Mutational analysis of a nanobody against a DUF2947 domain-containing protein

The target is a DUF2947 domain-containing protein from Gammaproteobacteria, possibly one domain of a longer chain. Its binding site combines aromatic side chains, several on helices, with loops rich in aspartate. All structures and outcomes described here are computed, and none comes from an experiment.

Target sequence: MKYIPLSEYKHAWVFRHAELTVPAEDLEQIKPLTPTAANDLWRNNISKQGKNPDDLADDDWPMLPLSWDAKGHWQERWESDDAQMPEEIVEELNFNIGWTPETTVYYCIDSDAVIETRWDIFCRHWKNFLFFDDNTILIGRKRKQAVQFHQDGTFDIGVKGTVPSASE

Starting nanobody sequence: EVQLVESGGGLVQPGGSLRLSCTASGMDLRRHLTGWYRQAPGNQRELAATINSLGYTYYADSVKGRFTISRDKNTVYLQMNSLKPEDTAVYYCHLSMYPEGGTYTDYWGQGTQVTVSS

Structure prediction before any mutation:
């Protein structure tokens, strides 16, 4: 897997947000992929037909209702300003997914932008990641589960499907 | 095509205020990441303020507490208070969105000059 330095990622400022502080040791685990590596991951795991979550084909697995088993609410957790952040959303996610803290995850923004991190890093800093609330898809390395975060403040949890061959 | 038109720049004394506006034709800005970047002479363009589709904001440390970003359907605003000479820059409206069949793309206005001088 090939990476760019986080400092070269055009939206790295979100991880330096003064009110959403990310410790230096956690920043070391936030690893944007090169555009080429992101494209390969996207095409192999998300879609060979669409380049972003809003432009997926009808037969791409994120568009299939049967891919999704459970729904949650991330915006409500953010706005509650709970002193136990981020535990509320993390408890809901972990109940349905069961990844270990060390599980490698991919935060798939679009076919050119994928961020690799650890599951525990995402869970600690989900507000920094979700500042970009453009229907981002989260998958695990060698894992079947997936999450899609929606602009309406909800998320879906389900199972990653087979990627169809590009049509036409 | 996305067009961003800024207005509201000008010359102001230190401690003064300005309100920048950026109008986008044919789209709902509330659905997208929008914001304001600025570029002083000899410097790189830097993010000053941004607001996401849910209304959550980010401010650079140099402007926090003095600048306020807000928006309506087709206009994003930057209220700049307690202006300092260091705020002198060209201010650029910024929009990020997915174009049809594409990846996350940045769109920029032409810029509006803000000059803070006694």
């Amino acid at each position: 897997m090939k990476y760019i330095p986080l400092s070269e990622y055009k939206h790295a400022w979100v991880f330096r947000h003064a009110e959403l502080t990310v410790p230096a040791e956690d920043l070391e685990q936030i690893k944007p992929l090169t555009p080429t590596a992101a494209n390969d991951l996207w095409r192999n795991n998300i879609s060979k037909q669409g380049k972003n979550p809003d432009d997926l084909a009808d037969d791409d697995w994120p568009m299939l209702p049967l891919s999704w088993d459970a729904k949650g609410h991330w915006q409500e957790r953010w706005e509650s300003d709970d002193a136990q952040m981020p535990e509320e959303i993390v408890e809901e996610l972990n109940f349905n997914i069961g990844w270990t803290p060390e599980t490698t995850v991919y935060y798939c923004i679009d076919s050119d932008a994928v961020i690799e991190t650890r599951w525990d890093i995402f869970c600690r800093h989900w507000k920094n990641f979700l500042f970009f609330d453009d229907n981002t898809i989260l998958i695990g390395r060698k894992r079947k589960q997936a999450v899609q975060f929606h602009q309406d403040g909800t998320f879906d949890i389900g199972v990653k499907g087979t990627v169809p061959s590009a049509s036409e | 095509e996305v067009q961003l038109v800024e207005s509201g720049g000008g010359l102001v004394q230190p401690g003064g205020s300005l309100r920048l506006s950026c109008t986008a034709s044919g789209m709902d800005l509330r659905r997208h990441l929008t914001g304001w970047y600025r570029q002083a002479p000899g410097n790189q363009r830097e993010l000053a303020a941004t607001i996401n589709s849910l209304g959550y904001t980010y401010y650079a440390d140099s402007v926090k507490g003095r600048f306020t970003i807000s928006r309506d359907k087709n206009t994003v605003y930057l209220q700049m208070n307690s202006l300092k000479p260091e705020d002198t820059a060209v201010y650029y409206c910024h929009l990020s969105m997915y174009p049809e069949g594409g990846t996350y793309t940045d769109y920029w206005g032409q810029g509006t000059q803000v000059t803070v001088s006694s």

Numbering is sequential along each chain, not by an antibody scheme. The binder's CDR2 lies against target Trp13, Trp78 and Phe131, while CDR3 meets target Asp110, Asp112 and Asp134. Mutations are always in the binder. Each variant is built on and compared with the incumbent, the best design so far, and its mutations carry forward only if it improves on that design.

The first variant is Tyr56→Phe/Tyr98→Arg/Glu100→Arg. Tyr56 lies against target Trp78 and Phe131, Tyr98 against target Asn52, Pro53, Asp110 and Asp134, and Glu100 has no stable partner. Predicted affinity rises, and this becomes the incumbent. Arg98 keeps the tyrosine's contacts and adds salt bridges to target Asp54 and Asp110, Phe56 also reaches target Glu79, and Arg100 remains unpaired. A cation among aspartates is the likeliest benefit, though it is not isolated.

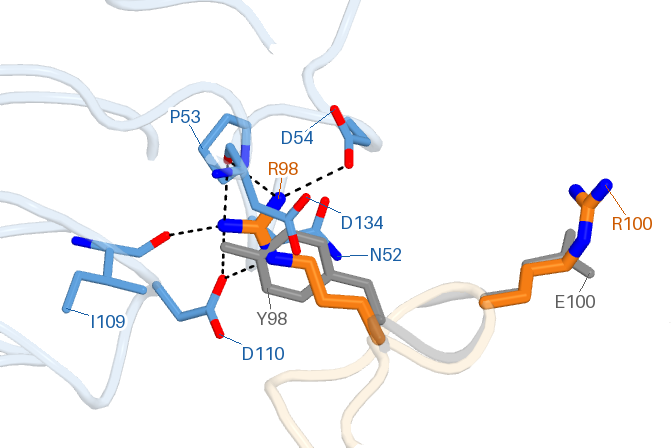
Tyr98→Arg/Glu100→Arg with target Asp54, Asp110 and Asp134, showing old side chains in gray, new ones in orange and target residues in blue. The close-ups each come from a single predicted structure, whose polar contacts are dashed; the text goes by what most predictions agree on, which may be fewer bonds.

Leu33→Met/Arg98→Lys/Thr103→Arg alters the salt-bridging arginine, a CDR1 leucine touching target Trp13 and Phe132, and a threonine hydrogen-bonded to target Asp112. Computed binding goes down sharply, and no reliable complex emerges. Lysine keeps the charge at 98 but offers fewer hydrogen-bonding groups, and arginine may be too long for 103; any of the three mutations could be responsible.

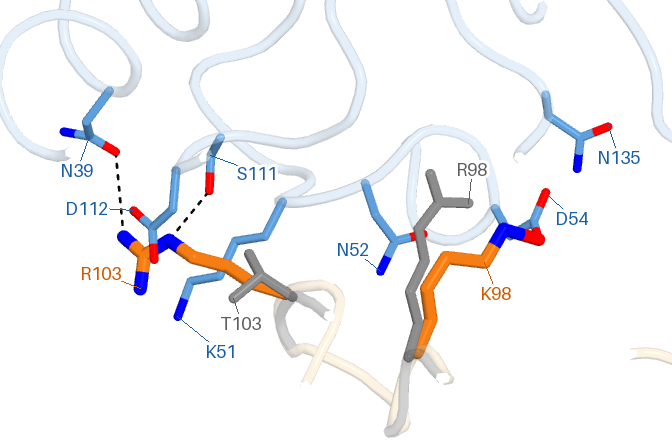
Arg98→Lys/Thr103→Arg with target Asn52, Asp54 and Asp112.

Thr50→Trp enlarges a CDR2 residue that rests against target Trp13. The variant is much less likely to bind, by the model, which cannot place it with confidence. There is probably no room for a second indole where the target's own tryptophan meets the binder.

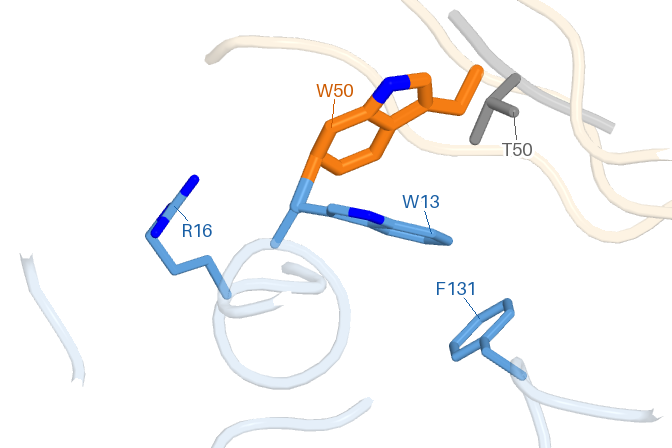
Thr50→Trp with target Trp13, Arg16 and Phe131.

Leu33→Tyr/Arg98→Lys/Tyr104→Leu revisits positions 33 and 98 and replaces a tyrosine that contacts target Ile109, Asp110, Phe132 and Asp134. The predicted effect is strongly negative, with no dependable binding geometry. Both Lys98 variants have now fared badly, which casts suspicion on lysine, although both also change Leu33.

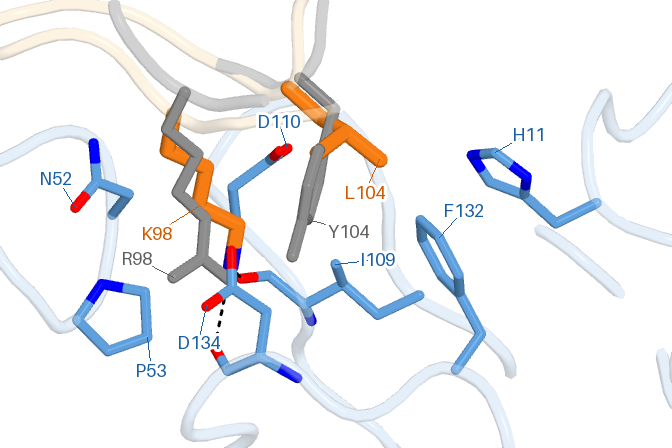
Arg98→Lys/Tyr104→Leu with target Ile109, Asp110, Phe132 and Asp134.

Asp106→Asn neutralizes a CDR3 residue that forms a salt bridge with target Lys10. Predicted affinity falls. The asparagine finds no lasting partner, suggesting that the charge is useful beside this basic part of the target.

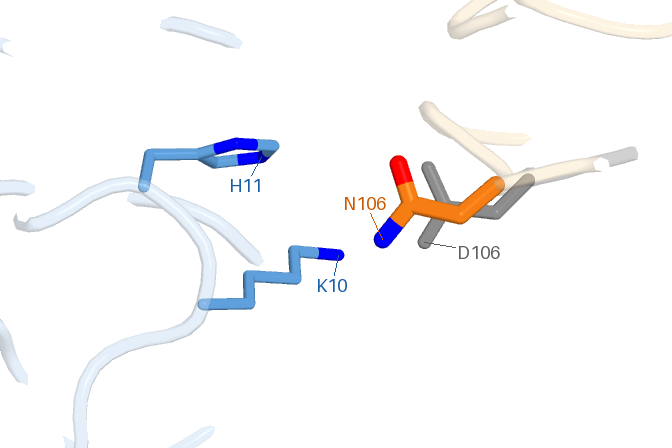
Asp106→Asn with target Lys10 and His11.

In Leu33→Ala/Asn52→Arg/Tyr104→Lys, positions 33 and 104 change along with binder Asn52, which touches target Phe131 and hydrogen-bonds to its backbone. Computed binding is about the same, so the incumbent stays. Arg52 keeps that bond and pairs with target Glu79, while Lys104 pairs with target Asp134. However, binder residues 33 and 50 lose target Trp13, and binder Leu54 leaves target Trp74 and Gln75. New salt bridges may simply offset lost packing.

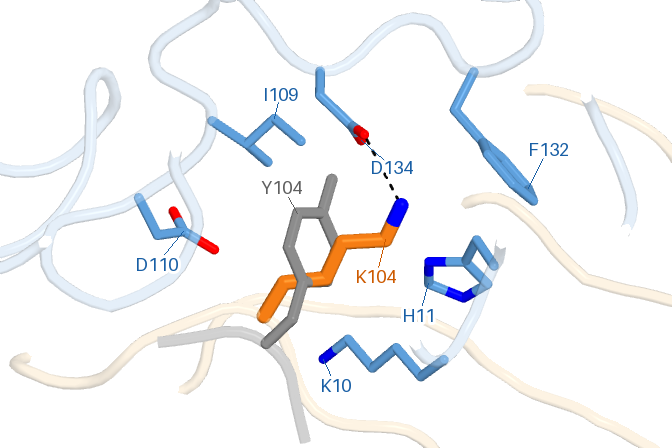
Tyr104→Lys with target His11, Asp110 and Asp134.

Phe56→Trp/Thr103→Ile changes the ring lying against target Trp78, Glu79 and Phe131 and the threonine bonded to target Asp112. By the model, this variant is less likely to bind. Trp56 loses Glu79 and gains nothing for its size, while Ile103 still touches target Asp110 and Asp112 but cannot hydrogen-bond through its side chain. A nonpolar group against two carboxylates is a plausible cost.

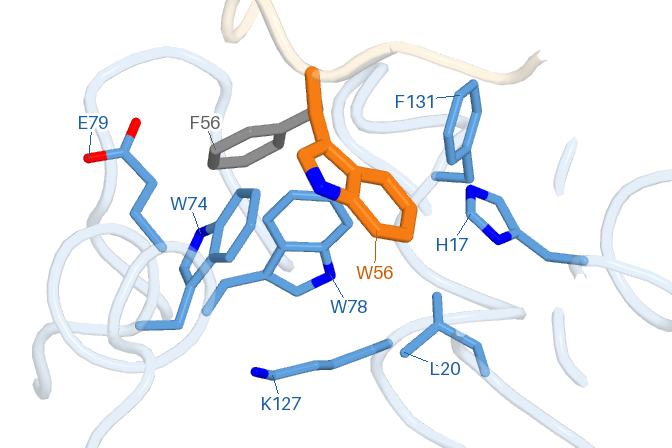
Phe56→Trp with target Trp78, Glu79 and Phe131.

Ser53→Thr adds a methyl group to a serine that hydrogen-bonds to target Asp133. The predicted effect is neutral, and the mutation is not kept. Thr53 loses the bond and only grazes target Gln151, so that bond seems to contribute little.

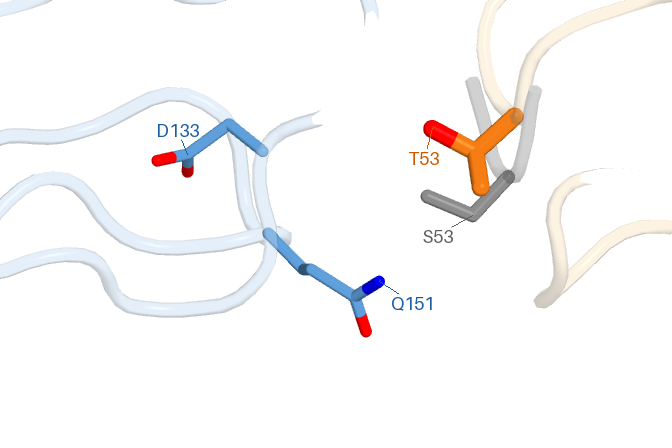
Ser53→Thr with target Asp133 and Gln151.

Tyr58→Leu replaces a CDR2 ring in contact with target Trp13, His17 and Phe131. Computed binding goes up, giving a new incumbent. Leu58 retains all three partners and adds target Glu19 and Leu20. The backbone hydrogen bond to His17 shifts from binder Thr57 to Tyr59, and the Asp106 salt bridge with target Lys10 drops out. The smaller, branched side chain probably fits this largely hydrophobic patch more closely.

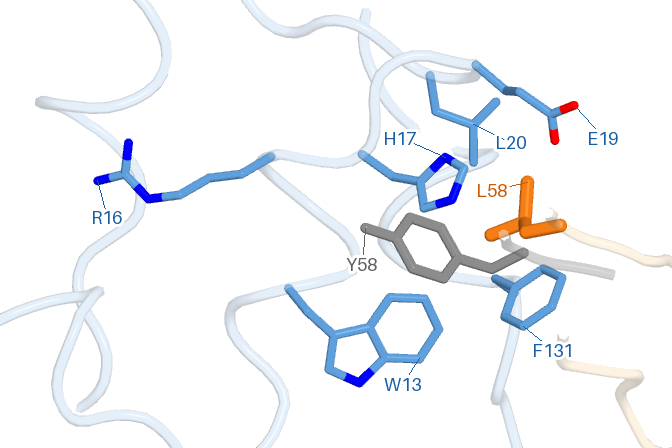
Tyr58→Leu with target Trp13, His17, Glu19, Leu20 and Phe131.

Gly102→Arg/Thr103→Asn changes a glycine whose backbone bonds to target Asn52, together with the threonine beside target Asp110 and Asp112. The predicted effect is positive, and both mutations are retained. Arg102 makes only the same backbone bond, whereas Asn103 hydrogen-bonds to target Asn52, Ser111 and Asp112 and touches target Lys51. An amide that can both donate and accept bonds may explain the gain, though the arginine's charge could also help.

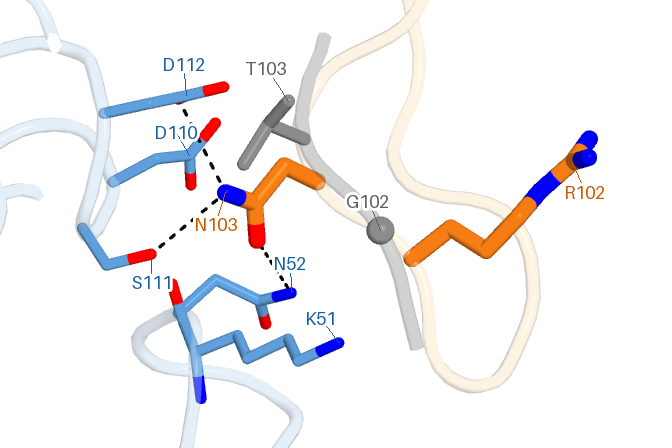
Gly102→Arg/Thr103→Asn with target Lys51, Asn52, Ser111 and Asp112.

Asn52→Asp/Phe56→Tyr alters the binder asparagine bonded to the target's Phe131 backbone and the ring now against target Gln75 and Trp78. Predicted affinity falls steeply, leaving no credible complex. Since the starting design accommodates Tyr56, aspartate is the stronger suspect: it cannot donate a side-chain hydrogen bond, and it brings negative charge to an acidic surface.

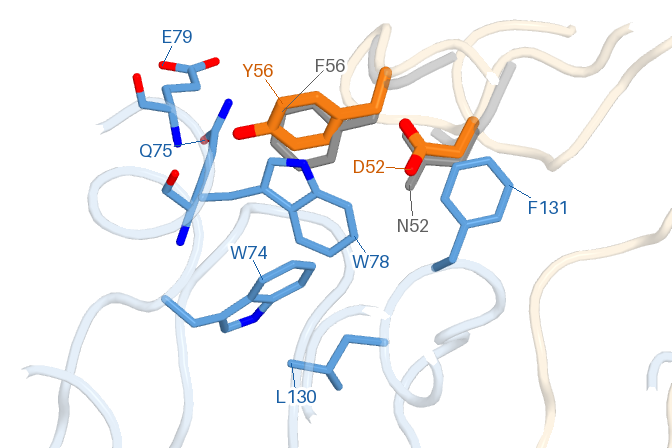
Asn52→Asp/Phe56→Tyr, overlaid on the incumbent's pose, with target Trp78, Glu79 and Phe131.

Arg98→Leu/Arg102→Phe replaces two arginines, the first now paired with target Asp54, Asp110 and Asp134, the second bonded through its backbone to target Asn52. The model makes binding far less likely and settles on no clear orientation. Leucine at 98 would leave the aspartates without their partner, probably the larger cost, although Phe102 is not tested separately.

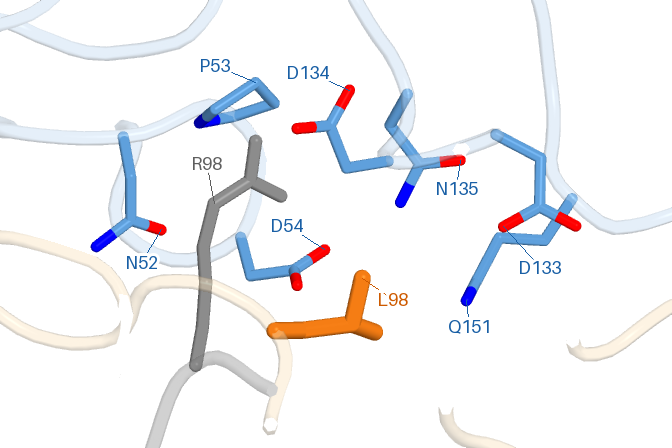
Arg98→Leu with target Asp54, Asp133 and Asp134.

Asp106→Asn is next applied to the current incumbent, in which the aspartate only brushes target Lys10 and His11. Computed binding goes down by a large margin. Asn106 makes the same faint contacts, so these do not explain the result; longer-range attraction or an effect on CDR3 shape is possible.

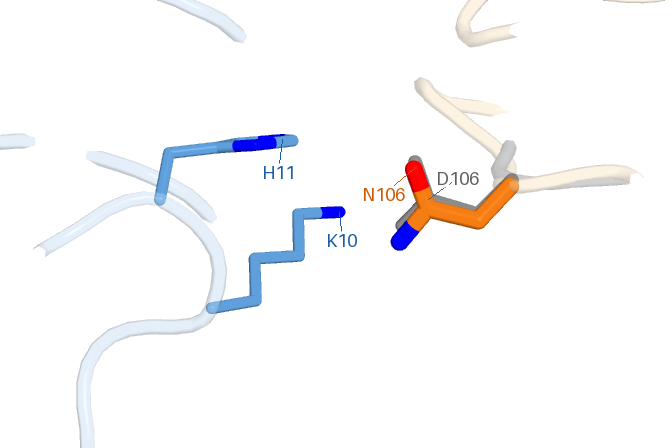
Asp106→Asn with target Lys10 and His11.

Ser53→Asp/Phe56→Tyr changes a serine now in marginal contact with target Gln151 and the ring against target Gln75 and Trp78. The predicted effect is large and negative, and the binder's placement becomes uncertain. Repulsion from nearby target Asp133 is a reasonable inference, but Tyr56, shared with the Asp52 variant, cannot be cleared.

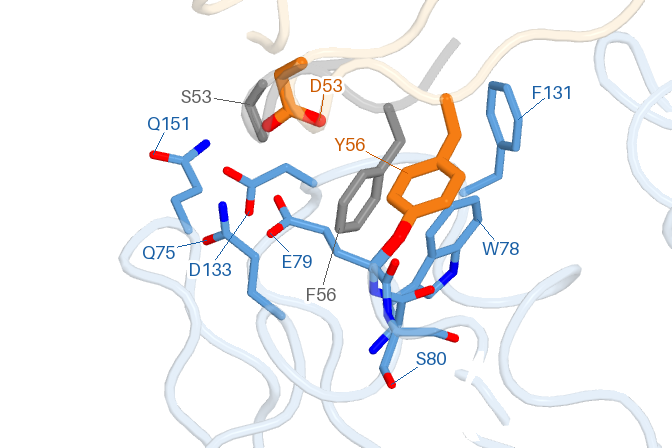
Ser53→Asp/Phe56→Tyr with target Trp78, Glu79, Asp133 and Gln151.

Arg100→Glu/Tyr104→Leu restores the original residue at a position without stable contacts and replaces a tyrosine that touches target Asp134 and bonds through its backbone to target Lys10 and Asp110. Predicted affinity rises, and this variant takes over as incumbent. Glu100 is also unpaired, Leu104 keeps the Asp110 and Asp134 contacts, and binder Leu54 gains target Gly153. The contacts offer no clear reason for the gain, but Leu104 is evidently tolerable, which points to the other mutations in the earlier variant containing it.

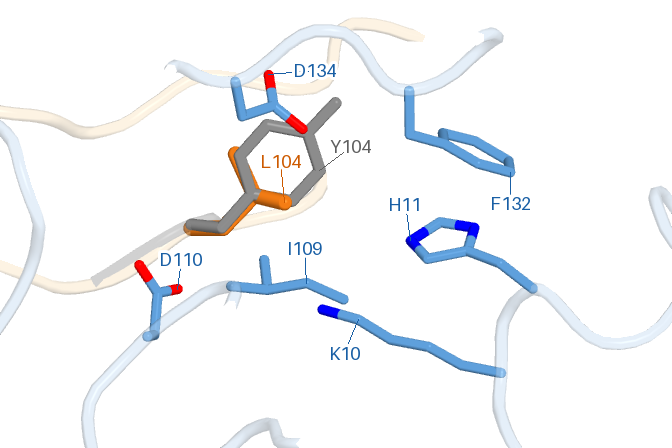
Tyr104→Leu with target Lys10, Asp110 and Asp134.

Leu33→Ile/Arg102→Gly/Asn103→Asp changes the leucine against target Phe131 and Phe132, the backbone partner of target Asn52, and the amide bonded to target Asn52, Ser111 and Asp112. This variant is far less likely to bind, by the model, and has no well-defined docking position. Earlier incumbents accommodate Gly102, so a carboxylate at 103 facing target Asp110 and Asp112 seems the likelier problem, with Ile33 possibly contributing.

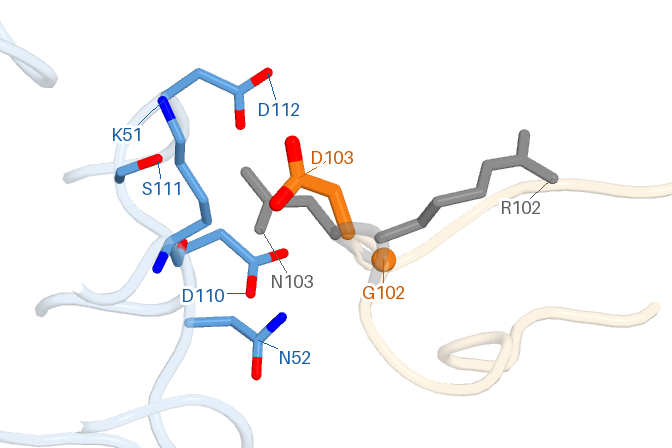
Arg102→Gly/Asn103→Asp with target Asn52, Asp110 and Asp112.

Ser53→Asn/Leu54→Phe alters the serine, again bonded to target Asp133, and a leucine touching target Trp74, Gln75, Asp152 and Gly153. Predicted affinity is essentially unchanged, and neither mutation is adopted. Asn53 bonds to the Asp133 backbone, while Phe54 keeps only Trp74 and Gln75. These positions appear to allow some latitude among neutral residues.

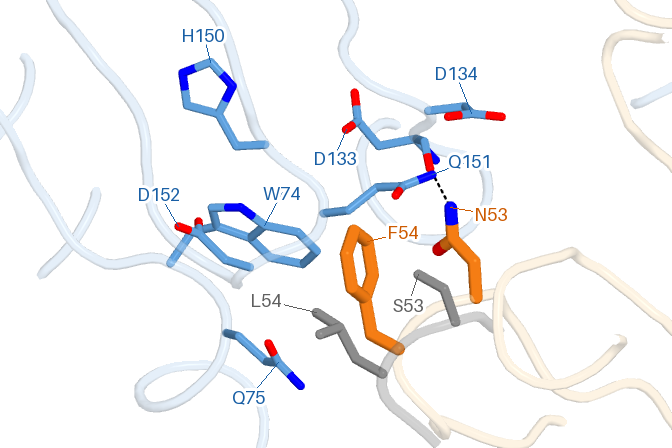
Ser53→Asn/Leu54→Phe with target Trp74, Gln75, Asp133 and Asp152.

Tyr59→Arg/Asn103→Leu replaces a residue whose backbone bonds to target His17 and Glu19, together with the hydrogen-bonding asparagine of CDR3. Computed binding goes down markedly. Arg59 keeps only the His17 bond, and Leu103 touches target Lys51, Asp110 and Asp112 but loses the asparagine's hydrogen bonds. As with Ile103, a nonpolar side chain seems poorly suited here, though Arg59 may share the cost.

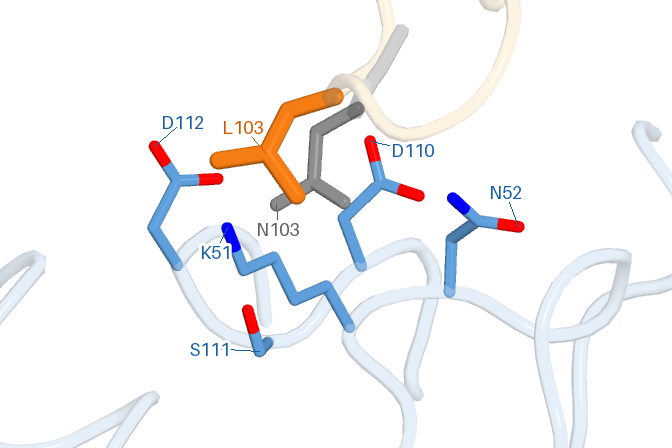
Asn103→Leu with target Lys51, Asn52, Asp110, Ser111 and Asp112.

The best design overall is the Arg100→Glu/Tyr104→Leu variant, which differs from the start by Tyr56→Phe/Tyr58→Leu/Tyr98→Arg/Gly102→Arg/Thr103→Asn/Tyr104→Leu. Its predicted affinity is far above that of the starting nanobody, and its interface is modelled with confidence.

Final sequence: EVQLVESGGGLVQPGGSLRLSCTASGMDLRRHLTGWYRQAPGNQRELAATINSLGFTLYADSVKGRFTISRDKNTVYLQMNSLKPEDTAVYYCHLSMRPEGRNLTDYWGQGTQVTVSS

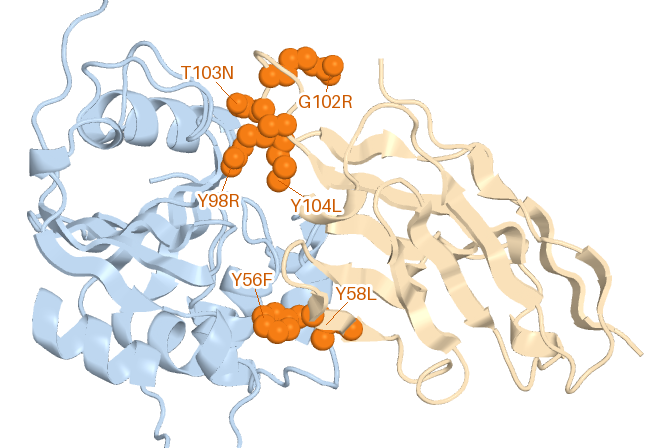
The final complex, with the target in pale blue, the binder in pale orange and side chains that differ from the start as orange spheres.

Against the target's aromatic surface, the predictions favor moderately sized binder side chains: leucine at 58 and small threonine at 50 beside target Trp13 and Phe131, with Phe56 against target Trp78 and Leu33 against target Phe131 and Phe132. Against its acidic loops, they favor arginine at 98 to bridge target Asp54 and Asp110, and a neutral amide at 103 to bond with target Asn52, Ser111 and Asp112. Aspartate is preferred to asparagine at 106, near target Lys10. Positions 53, 54 and 104 appear more permissive, and 100 makes no stable contact.

The predictions argue most directly against tryptophan at 50 and asparagine at 106. With less certainty, because these changes occur only in combination, they also disfavor aspartate at 52, 53 or 103, lysine or leucine at 98, and nonpolar or long side chains at 103.